# Nanobody edits against a Pseudomonas syringae SNF2-related helicase

## Sequences and site

The target was this segment of an SNF2-related helicase from the Pseudomonas syringae group: MPADDMGLDKTRQAVIAAGIRAQGKPVLVIVLNSLIINWQREILMVFPQAQIAMQTVDANAGWIIVNYERLGDFVMHANRFAVMVIDKAH

The starting binder was a 125-residue nanobody (VHH): QVQLVETGGGLVQAGGSLRLSCAASGRSISDYFVAWFRQAPGTEREFVALIIEGGIALYADSVKGRFVISRDNDKNMAYLQMNSLKSEDTAIYYCGAIPKDTISLANFADSFDYWGQGTQVTVSS

This is the structural model for those sequences.
């Protein structure tokens, strides 16, 4: 669509940077609930074979997406993740 | 660039409480998300807590329910209130700062550019 991003948007740029920095280790993504599906889509556009978990910890997932409002319920082992991404948006 | 100094460490009995302070200078702490990490001898650095927008916090499983992270932007300070301390909480504690951006990235690795020199917490039985 002409109204769509004619270059890389910030989300896609962040996916690429996080994937490079992580070097195969898991990435934690903290976003607004309304952005979870968009982040899933953007990750798969860059890494079509990515294993993505949403709102939960999955030992096999390379990407874990959690919304801000549910962070209090989220259980995290600090040494699992190489990279944390925080989408401040809004 | 921001400079961070941790204070408030010391010797405390198991079951006791301690409050760590993280003083920022050079830049306003309001431009950063704040996190606490810790490292015991012979281990890798471990994430402890992160405070983000609206006072929302993320905690490591090992400290959830016992530790509370907070911040005071007017004083350029962040805090870690540690309650019900256990011997396994013995470590050097570091505060770190993650620059706020539309989308912020931070490494959990030991290449954290914005942390202090650490403060020792020792929990005795």
């Amino acid at each position: 669509m002409p109204a769509d991003d004619m270059g890389l948007d910030k989300t896609r740029q962040a996916v690429i940077a996080a994937g490079i920095r992580a070097q195969g280790k898991p990435v934690l993504v903290i976003v607004l609930n309304s952005l979870i599906i968009n982040w899933q889509r953007e990750i798969l556009m860059v890494f079509p074979q990515a294993q993505i978990a949403m709102q939960t910890v999955d030992a096999n997932a390379g990407w874990i997406i959690v919304n801000y409002e549910r962070l209090g319920d989220f259980v995290m082992h600090a040494n699992r993740f190489a990279v944390m991404v925080i989408d401040k948006a809004h | 660039q921001v400079q961070l100094v941790e204070t408030g460490g010391g010797l405390v009995q198991a079951g006791g409480s301690l409050r760590l302070s993280c003083a920022a200078s050079g830049r306003s702490i309001s431009d950063y998300f704040v996190a606490w990490f810790r490292q015991a001898p012979g281990t890798e650095r471990e994430f402890v807590a992160l405070i983000i927008e609206g006072g929302i916090a993320l905690y490591a499983d090992s400290v959830k329910g016992r530790f509370v992270i907070s911040r005071d932007n007017d004083k350029n300070m962040a805090y870690l209130q540690m309650n019900s301390l256990k011997s396994e909480d013995t470590a050097i504690y570091y505060c770190g700062a993650i620059p706020k951006d539309t989308i912020s990235l931070a490494n959990f690795a030991d290449s954290f550019d914005y942390w202090g020199q650490g403060t020792q917490v020792t929990v005795s039985s």

The site centred on a target strand running from Val83 to Asp87. Helical residues flanked it, including Lys10, Thr11, Ala14, Ala17, Arg21, Trp39, Tyr68 and Leu71, as did the loop from Met76 to Ala82. The nanobody's CDR3 formed backbone hydrogen bonds along the strand, while CDR2 and the framework covered the neighbouring surface.

All structures and binding effects described here were computed, and none was measured. Residues are numbered sequentially along each chain, without an antibody numbering scheme. Each variant was built on and compared with the working design, the best design up to that point.

## CDR1, CDR2 and the flanks of CDR3

The first variant carried I56V/S111G. Binder Ile56, in CDR2, packed against target Leu71, whereas Ser111, in CDR3, had no stable contact. The predicted effect was positive, and both edits entered the working design. Val56 still reached Leu71 and Gly111 made no lasting contact, so the contacts did not explain the gain, and neither edit could be credited alone.

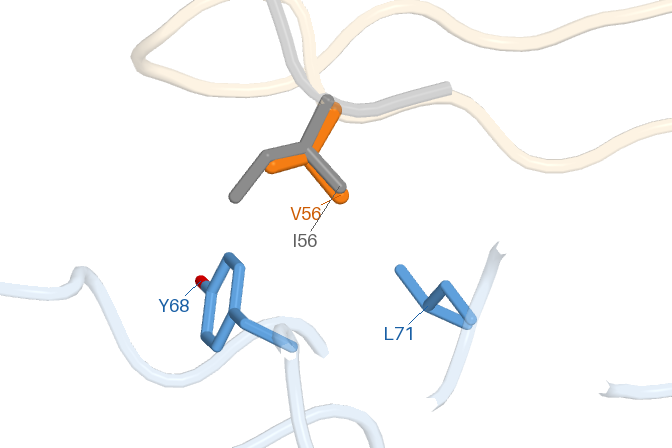
The I56V edit near target Tyr68 and Leu71, with the old side chain in gray, the new one in orange and target residues in blue. Each close-up shows one of several predicted models, with close polar atoms joined by dashes; a bond that most other predictions lack is treated as absent in the text.

A109P changed a CDR3 alanine that had no steady hold on the target. The variant was predicted to bind better and became the working design. Pro109 did not engage the target either, but binder Ala60 gained contact with target Ala78 and binder Asn107 with target Arg21, while binder Phe108 lost target Val83. Proline restricts the backbone and may have steadied the loop.

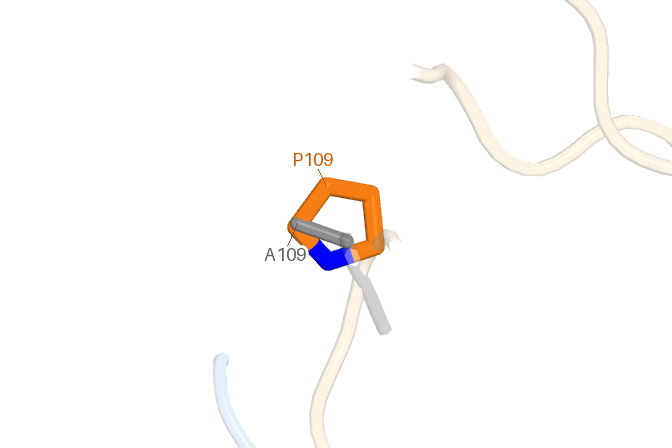
The A109P edit, with no target residue near enough to draw.

F33L replaced a CDR1 phenylalanine that rested on target Ile86. It came out behind in the prediction and was discarded. Leu33 only grazed Ile86, and binder Ile52, Ala60 and Phe112 lost their contacts with target Leu71, Ala78 and Met84, respectively. In this background, the smaller side chain apparently loosened the packing.

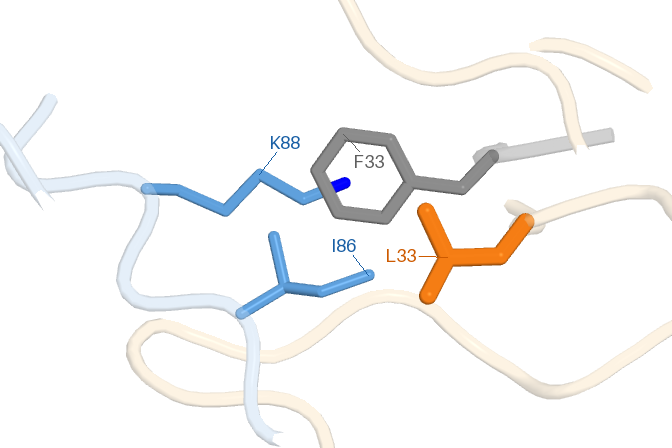
The F33L edit beside target Ile86 and Lys88.

I98L altered a CDR3 isoleucine with no persistent target contact. The edit was predicted to be advantageous and was kept. Leu98 also lacked such contacts, so any benefit was probably indirect, perhaps through packing within the nanobody.

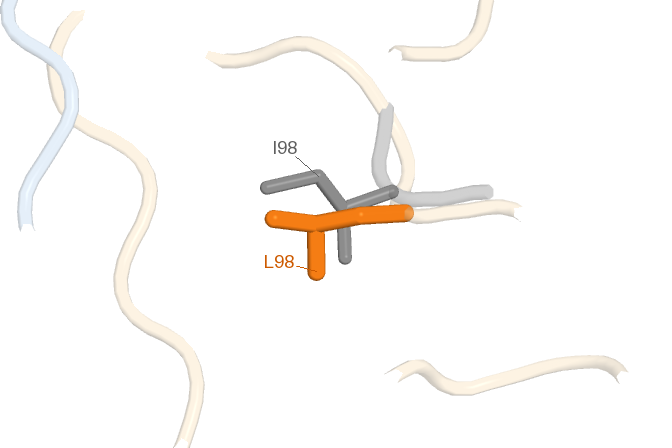
The I98L edit, with no target residue within drawing range.

F33L was then tested on the design containing Leu98, where Phe33 still lay against target Ile86. This time it was predicted to be tolerated, without a gain, and Phe33 stayed. Leu33 packed on Ile86, and binder Glu44 gained a hydrogen bond to target Asn79. However, binder Lys100 approached the like-charged target Lys88, and packing on target Ala82 and Met84 was reduced. The cost of leucine seemed to depend on whether its surroundings let it reach Ile86.

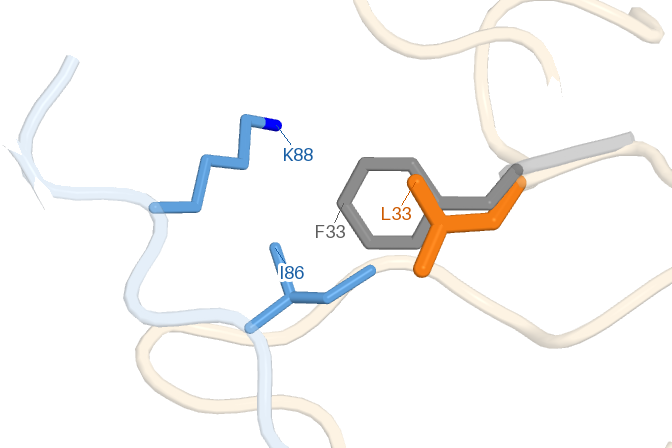
The F33L edit in the Leu98 background, with target Ile86 and Lys88.

## CDR3 against the target loop and helices

N107T/F108Y changed adjacent CDR3 residues. Asn107 lightly touched target Arg21, Ala82 and Val83, while Phe108 packed on Met76, Ala82 and Met84 and formed a backbone hydrogen bond with Ala82. The predicted effect was negative, and the pair was dropped. Both new residues kept these contacts, and Tyr108 added target Phe81. Binder Glu53 gained a salt bridge to target Lys88, although binder Phe112 lost target Met84. The contacts offered no clear cause for the decline.

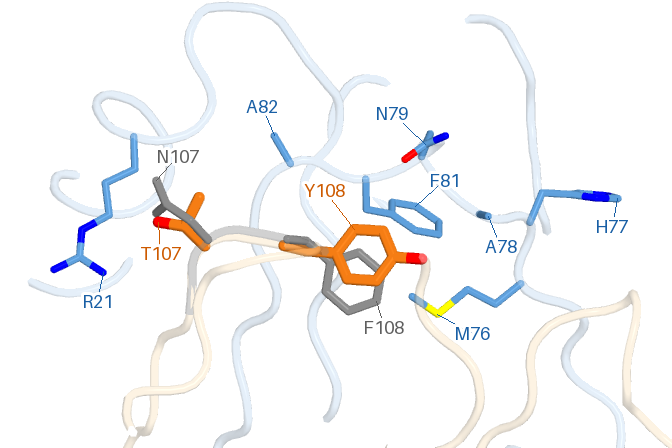
The N107T/F108Y edits among target Arg21, Met76, Phe81 and Ala82.

F108H changed only the phenylalanine lying on target Met76, Ala82 and Met84. The variant was predicted to bind far worse and was rejected. The pose shifted, and His108 packed on target Arg21 and Val83, with hydrogen bonds to Arg21 and the Ala82 backbone. Binder Phe47 moved from target Met76 to Met84, which binder Leu50 no longer touched. A smaller, more polar ring probably suited this largely hydrophobic surface poorly, despite its hydrogen bonds.

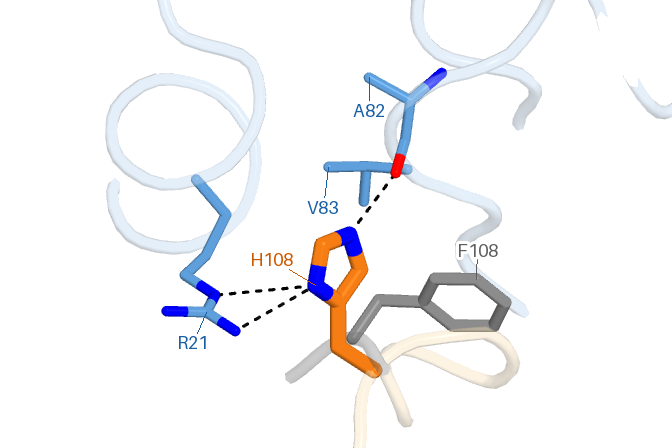
The F108H edit near target Arg21, Ala82 and Val83, with the old binder laid onto the new pose.

In V56F/L105P, the original CDR2 valine contacted target Leu71, and the CDR3 leucine sat against target Ala17, Ala18 and Val85. The pair was predicted to be highly damaging and was not retained. No reliable pose emerged. Proline could have distorted the stretch of CDR3 that paired with the target strand, or phenylalanine could have crowded Leu71, but the two effects were not separated.

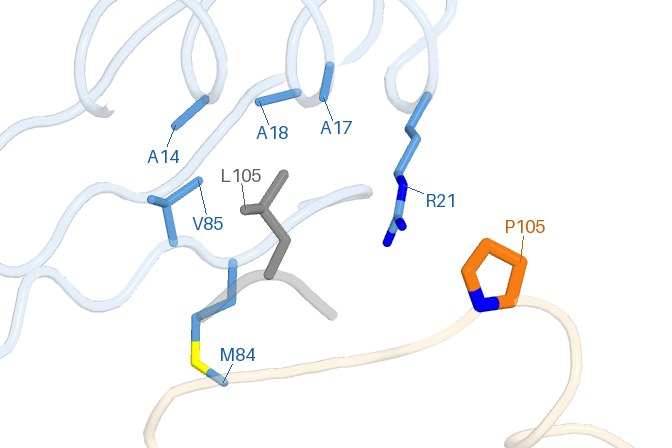
The L105P edit laid onto the earlier design's pose, near target Ala17, Ala18, Arg21 and Val85.

I29V shortened a CDR1 residue that made no stable target contact. The variant came out about level in the prediction and was not adopted. Val29 also stayed clear of the target, consistent with a peripheral position.

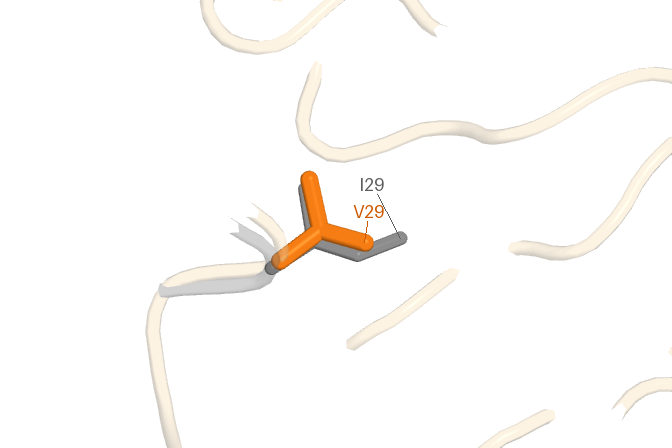
The I29V edit, with no target residue close enough to show.

I103W replaced a CDR3 isoleucine nestled among target Lys10, Thr11, Ala14, Trp39 and Asp87. The predicted effect was strongly negative, so Ile103 remained. The variant could not be placed on the target with confidence, suggesting that the indole was too large for this pocket.

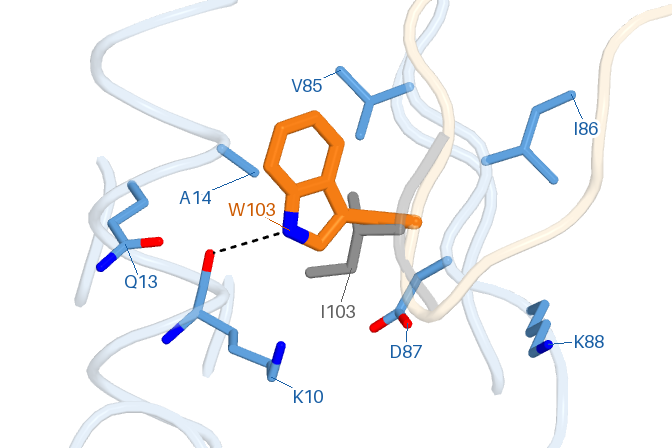
The I103W edit, with target Lys10, Ala14, Val85, Ile86 and Asp87.

## The surface around target Met76 and Met84

Y59F removed the hydroxyl from a CDR2 tyrosine that only brushed target Met76. Predicted binding was essentially unchanged, and the working design kept Tyr59. Phe59 made the same marginal contact, so the hydroxyl appeared to contribute little.

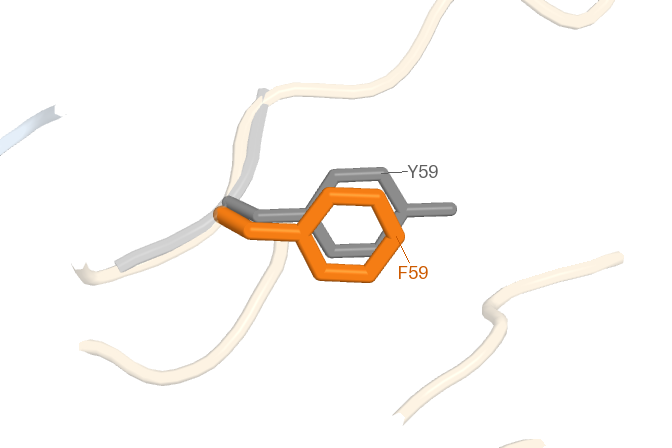
The Y59F edit, with no target residue near enough to include.

I29V/F112Y combined an edit at the noncontacting CDR1 isoleucine with one at CDR3 Phe112, which packed on target Met84. The variant came out ahead in the prediction, and both edits were carried forward. Neither new residue held a steady contact, but the pose shifted. Binder Phe47 left target Met76 for Met84, and binder Glu53 formed a salt bridge with target Lys88. Contacts of binder Phe33 with target Ile86 and binder Glu46 with target Ala78 were lost. Because I29V alone had been neutral, F112Y was the likelier cause, possibly by favoring the new arrangement.

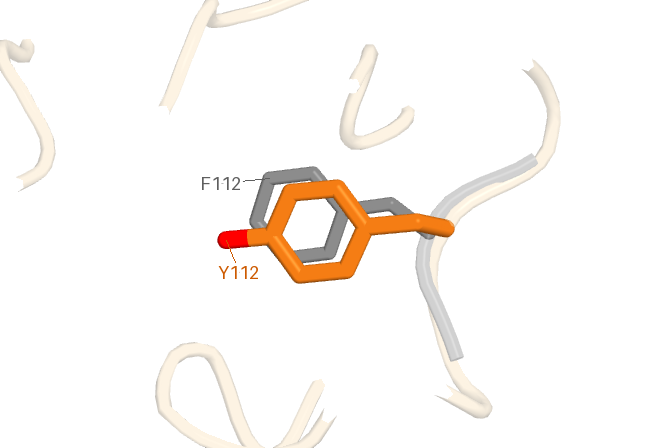
The F112Y edit, with the old binder laid onto the new pose and no target residue close enough to draw.

## CDR3 along the target strand

L105Y enlarged the leucine that now packed on target Ala17, Val83 and Val85. The variant fell far behind in the prediction and was discarded. Tyr105 contacted target Ala18, Arg21 and Val85 instead. Binder Ile103 lost target Thr11, and binder Asp61 lost its salt bridge to target Arg80. The longer ring probably fitted poorly between helix and strand, disturbing contacts elsewhere.

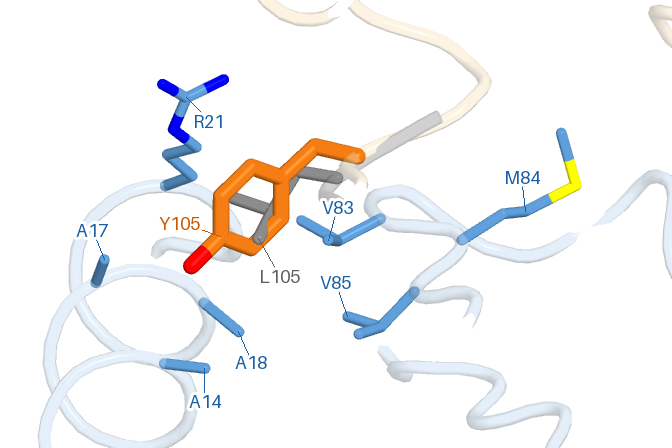
The L105Y edit among target Ala17, Ala18, Arg21, Val83 and Val85.

N107Y replaced an asparagine that, in the shifted pose, hydrogen-bonded to the backbone of target Ala82 and Met84 and packed on Val83 and Met84. It was predicted to be severely damaging and was rejected. Tyr107 added packing on target Ala78 and Phe81 and a hydrogen bond to the Ala78 backbone, but lost both original hydrogen bonds. The salt bridge to target Arg80 also disappeared. The extra surface apparently could not replace the small amide's match to the target backbone.

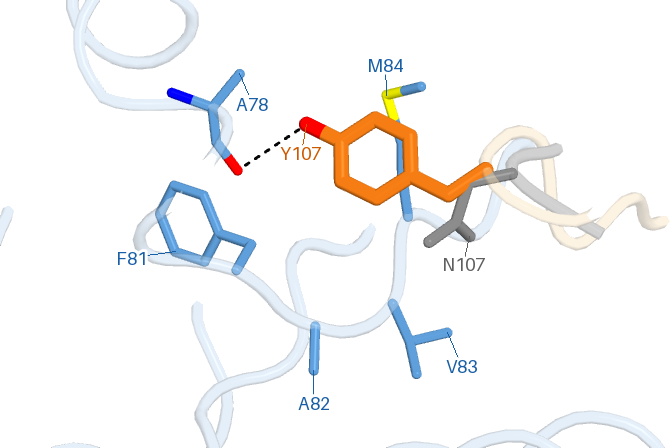
The N107Y edit beside target Ala78, Phe81, Ala82, Val83 and Met84.

S104G/F108Y edited a serine whose backbone bonded to target Ile86 and a phenylalanine now resting on target Arg21 and Val83. The variant was predicted to bind worse and was set aside. Gly104 kept the backbone bond, and Tyr108 kept the packing while adding a hydrogen bond to the target Ala82 backbone. Binder Phe33 gained target Tyr68 and Ile86, but binder Ile103 lost target Ala14. Glycine's flexibility or tyrosine's polarity may have been responsible.

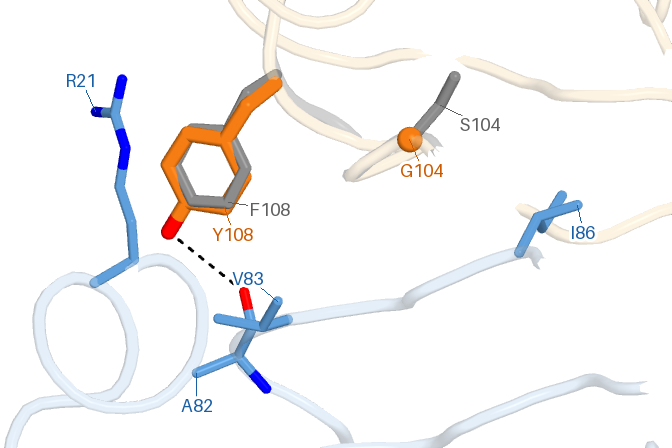
The S104G/F108Y edits with target Arg21, Ala82, Val83 and Ile86.

## The strand's end, from target Ile86 to Lys88

L50R/L98T changed leucines in CDR2 and CDR3 that each made faint contact with target Ile86. The predicted effect was strongly negative, and both leucines stayed. Arg50 packed on Ile86, whereas Thr98 had no stable contact. Binder Phe47, Glu53 and Asp61 lost their packing on target Met84, Lys88 and Arg80, respectively. Placing charge and polarity beside a hydrophobic strand was a plausible cause, though neither edit was isolated.

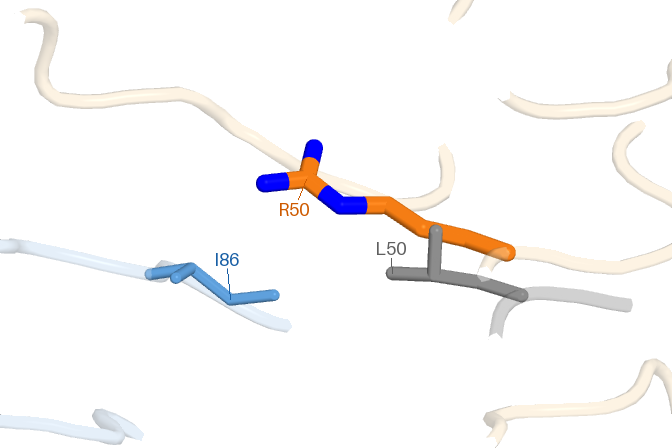
The L50R edit next to target Ile86.

T102R/D110K altered two CDR3 residues. Thr102 skimmed target Ile86, Asp87 and Lys88, and Asp110 formed a salt bridge with target Arg21. The variant was predicted to bind much worse and was dropped. The pose shifted, with Arg102 packing on target Lys10 and forming a backbone hydrogen bond with Lys88, while Lys110 made no lasting contact. Losing the salt bridge and adding positive charge near basic target residues probably outweighed these gains.

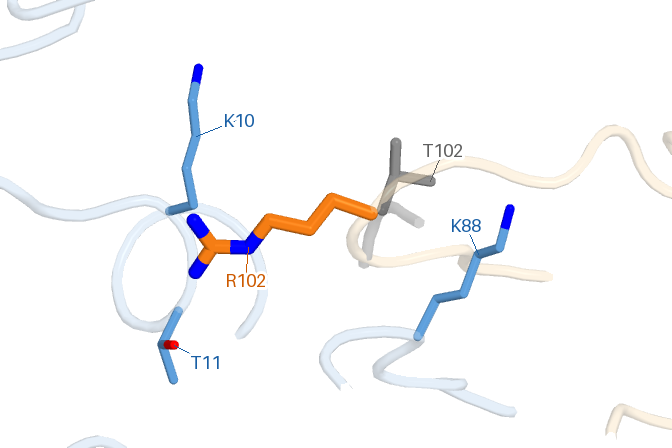
The T102R edit near target Lys10, Thr11 and Lys88.

L50Q/I103V changed the leucine bordering target Ile86 and the isoleucine filling the pocket of target Lys10, Thr11, Ala14, Trp39 and Asp87. It came out behind in the prediction and was not kept. Gln50 still only grazed Ile86, and Val103 no longer reached Thr11 or Ala14, although binder Leu105 picked up Ala14. An underfilled pocket was a likely contributor, but glutamine's polarity could also have mattered.

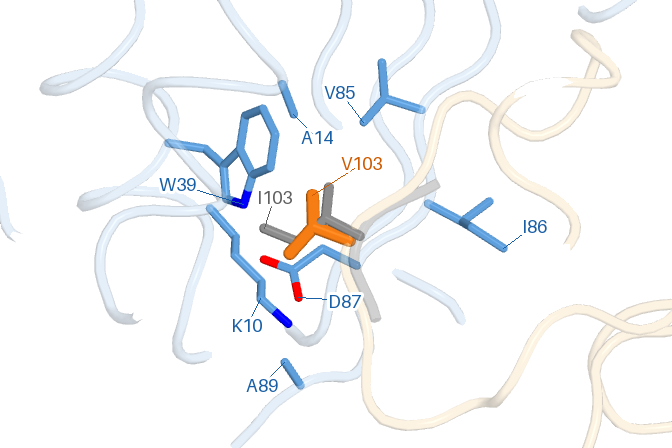
The I103V edit among target Lys10, Ala14, Trp39 and Asp87.

## The resulting interface

The best design overall carried I29V/I56V/I98L/A109P/S111G/F112Y: QVQLVETGGGLVQAGGSLRLSCAASGRSVSDYFVAWFRQAPGTEREFVALIIEGGVALYADSVKGRFVISRDNDKNMAYLQMNSLKSEDTAIYYCGALPKDTISLANFPDGYDYWGQGTQVTVSS

It was predicted to bind far better than the starting nanobody, with a confidently modelled interface.

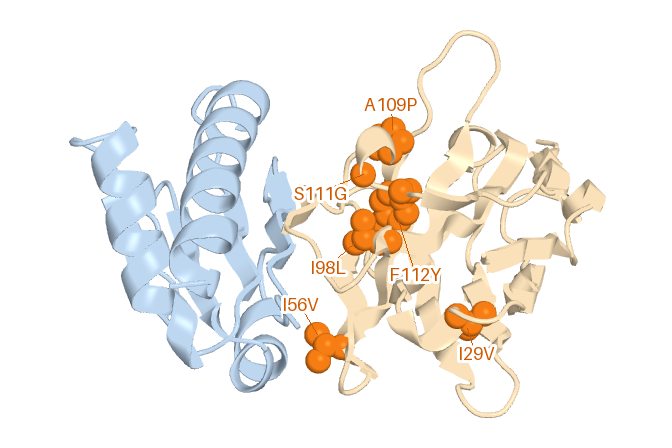
The final complex, with the target in pale blue, the binder in pale orange and the side chains that differ from the start as orange spheres.

The predictions favored a CDR3 paired with the target strand, through backbone hydrogen bonds from binder Ser104 to target Ile86 and from binder Ala106 to target Met84. They preferred mid-sized aliphatic side chains alongside it, with Ile103 in the pocket near target Trp39 and Leu105 against target Ala17, Val83 and Val85. Position 107 was best served by a small amide bonding to the target backbone, and position 108 by a nonpolar aromatic ring.

Around this core, binder Phe47 and Leu58 covered target Met84, Ile52 met target Tyr68, and Val56 met target Leu71. Acidic binder residues matched the basic rim, pairing Glu53 with target Lys88, Asp61 with Arg80 and Asp110 with Arg21.

The predictions disfavored bulky aromatics at binder positions 103, 105 and 107 and histidine at 108. Paired edits also argued, less directly, against tyrosine at 108, proline or glycine in the strand-pairing segment, polar residues at 50 and 98, and added positive charge at 102 and 110. The computed gains came from modest edits, mostly at positions with little direct target contact, that left the side chains of this core in place.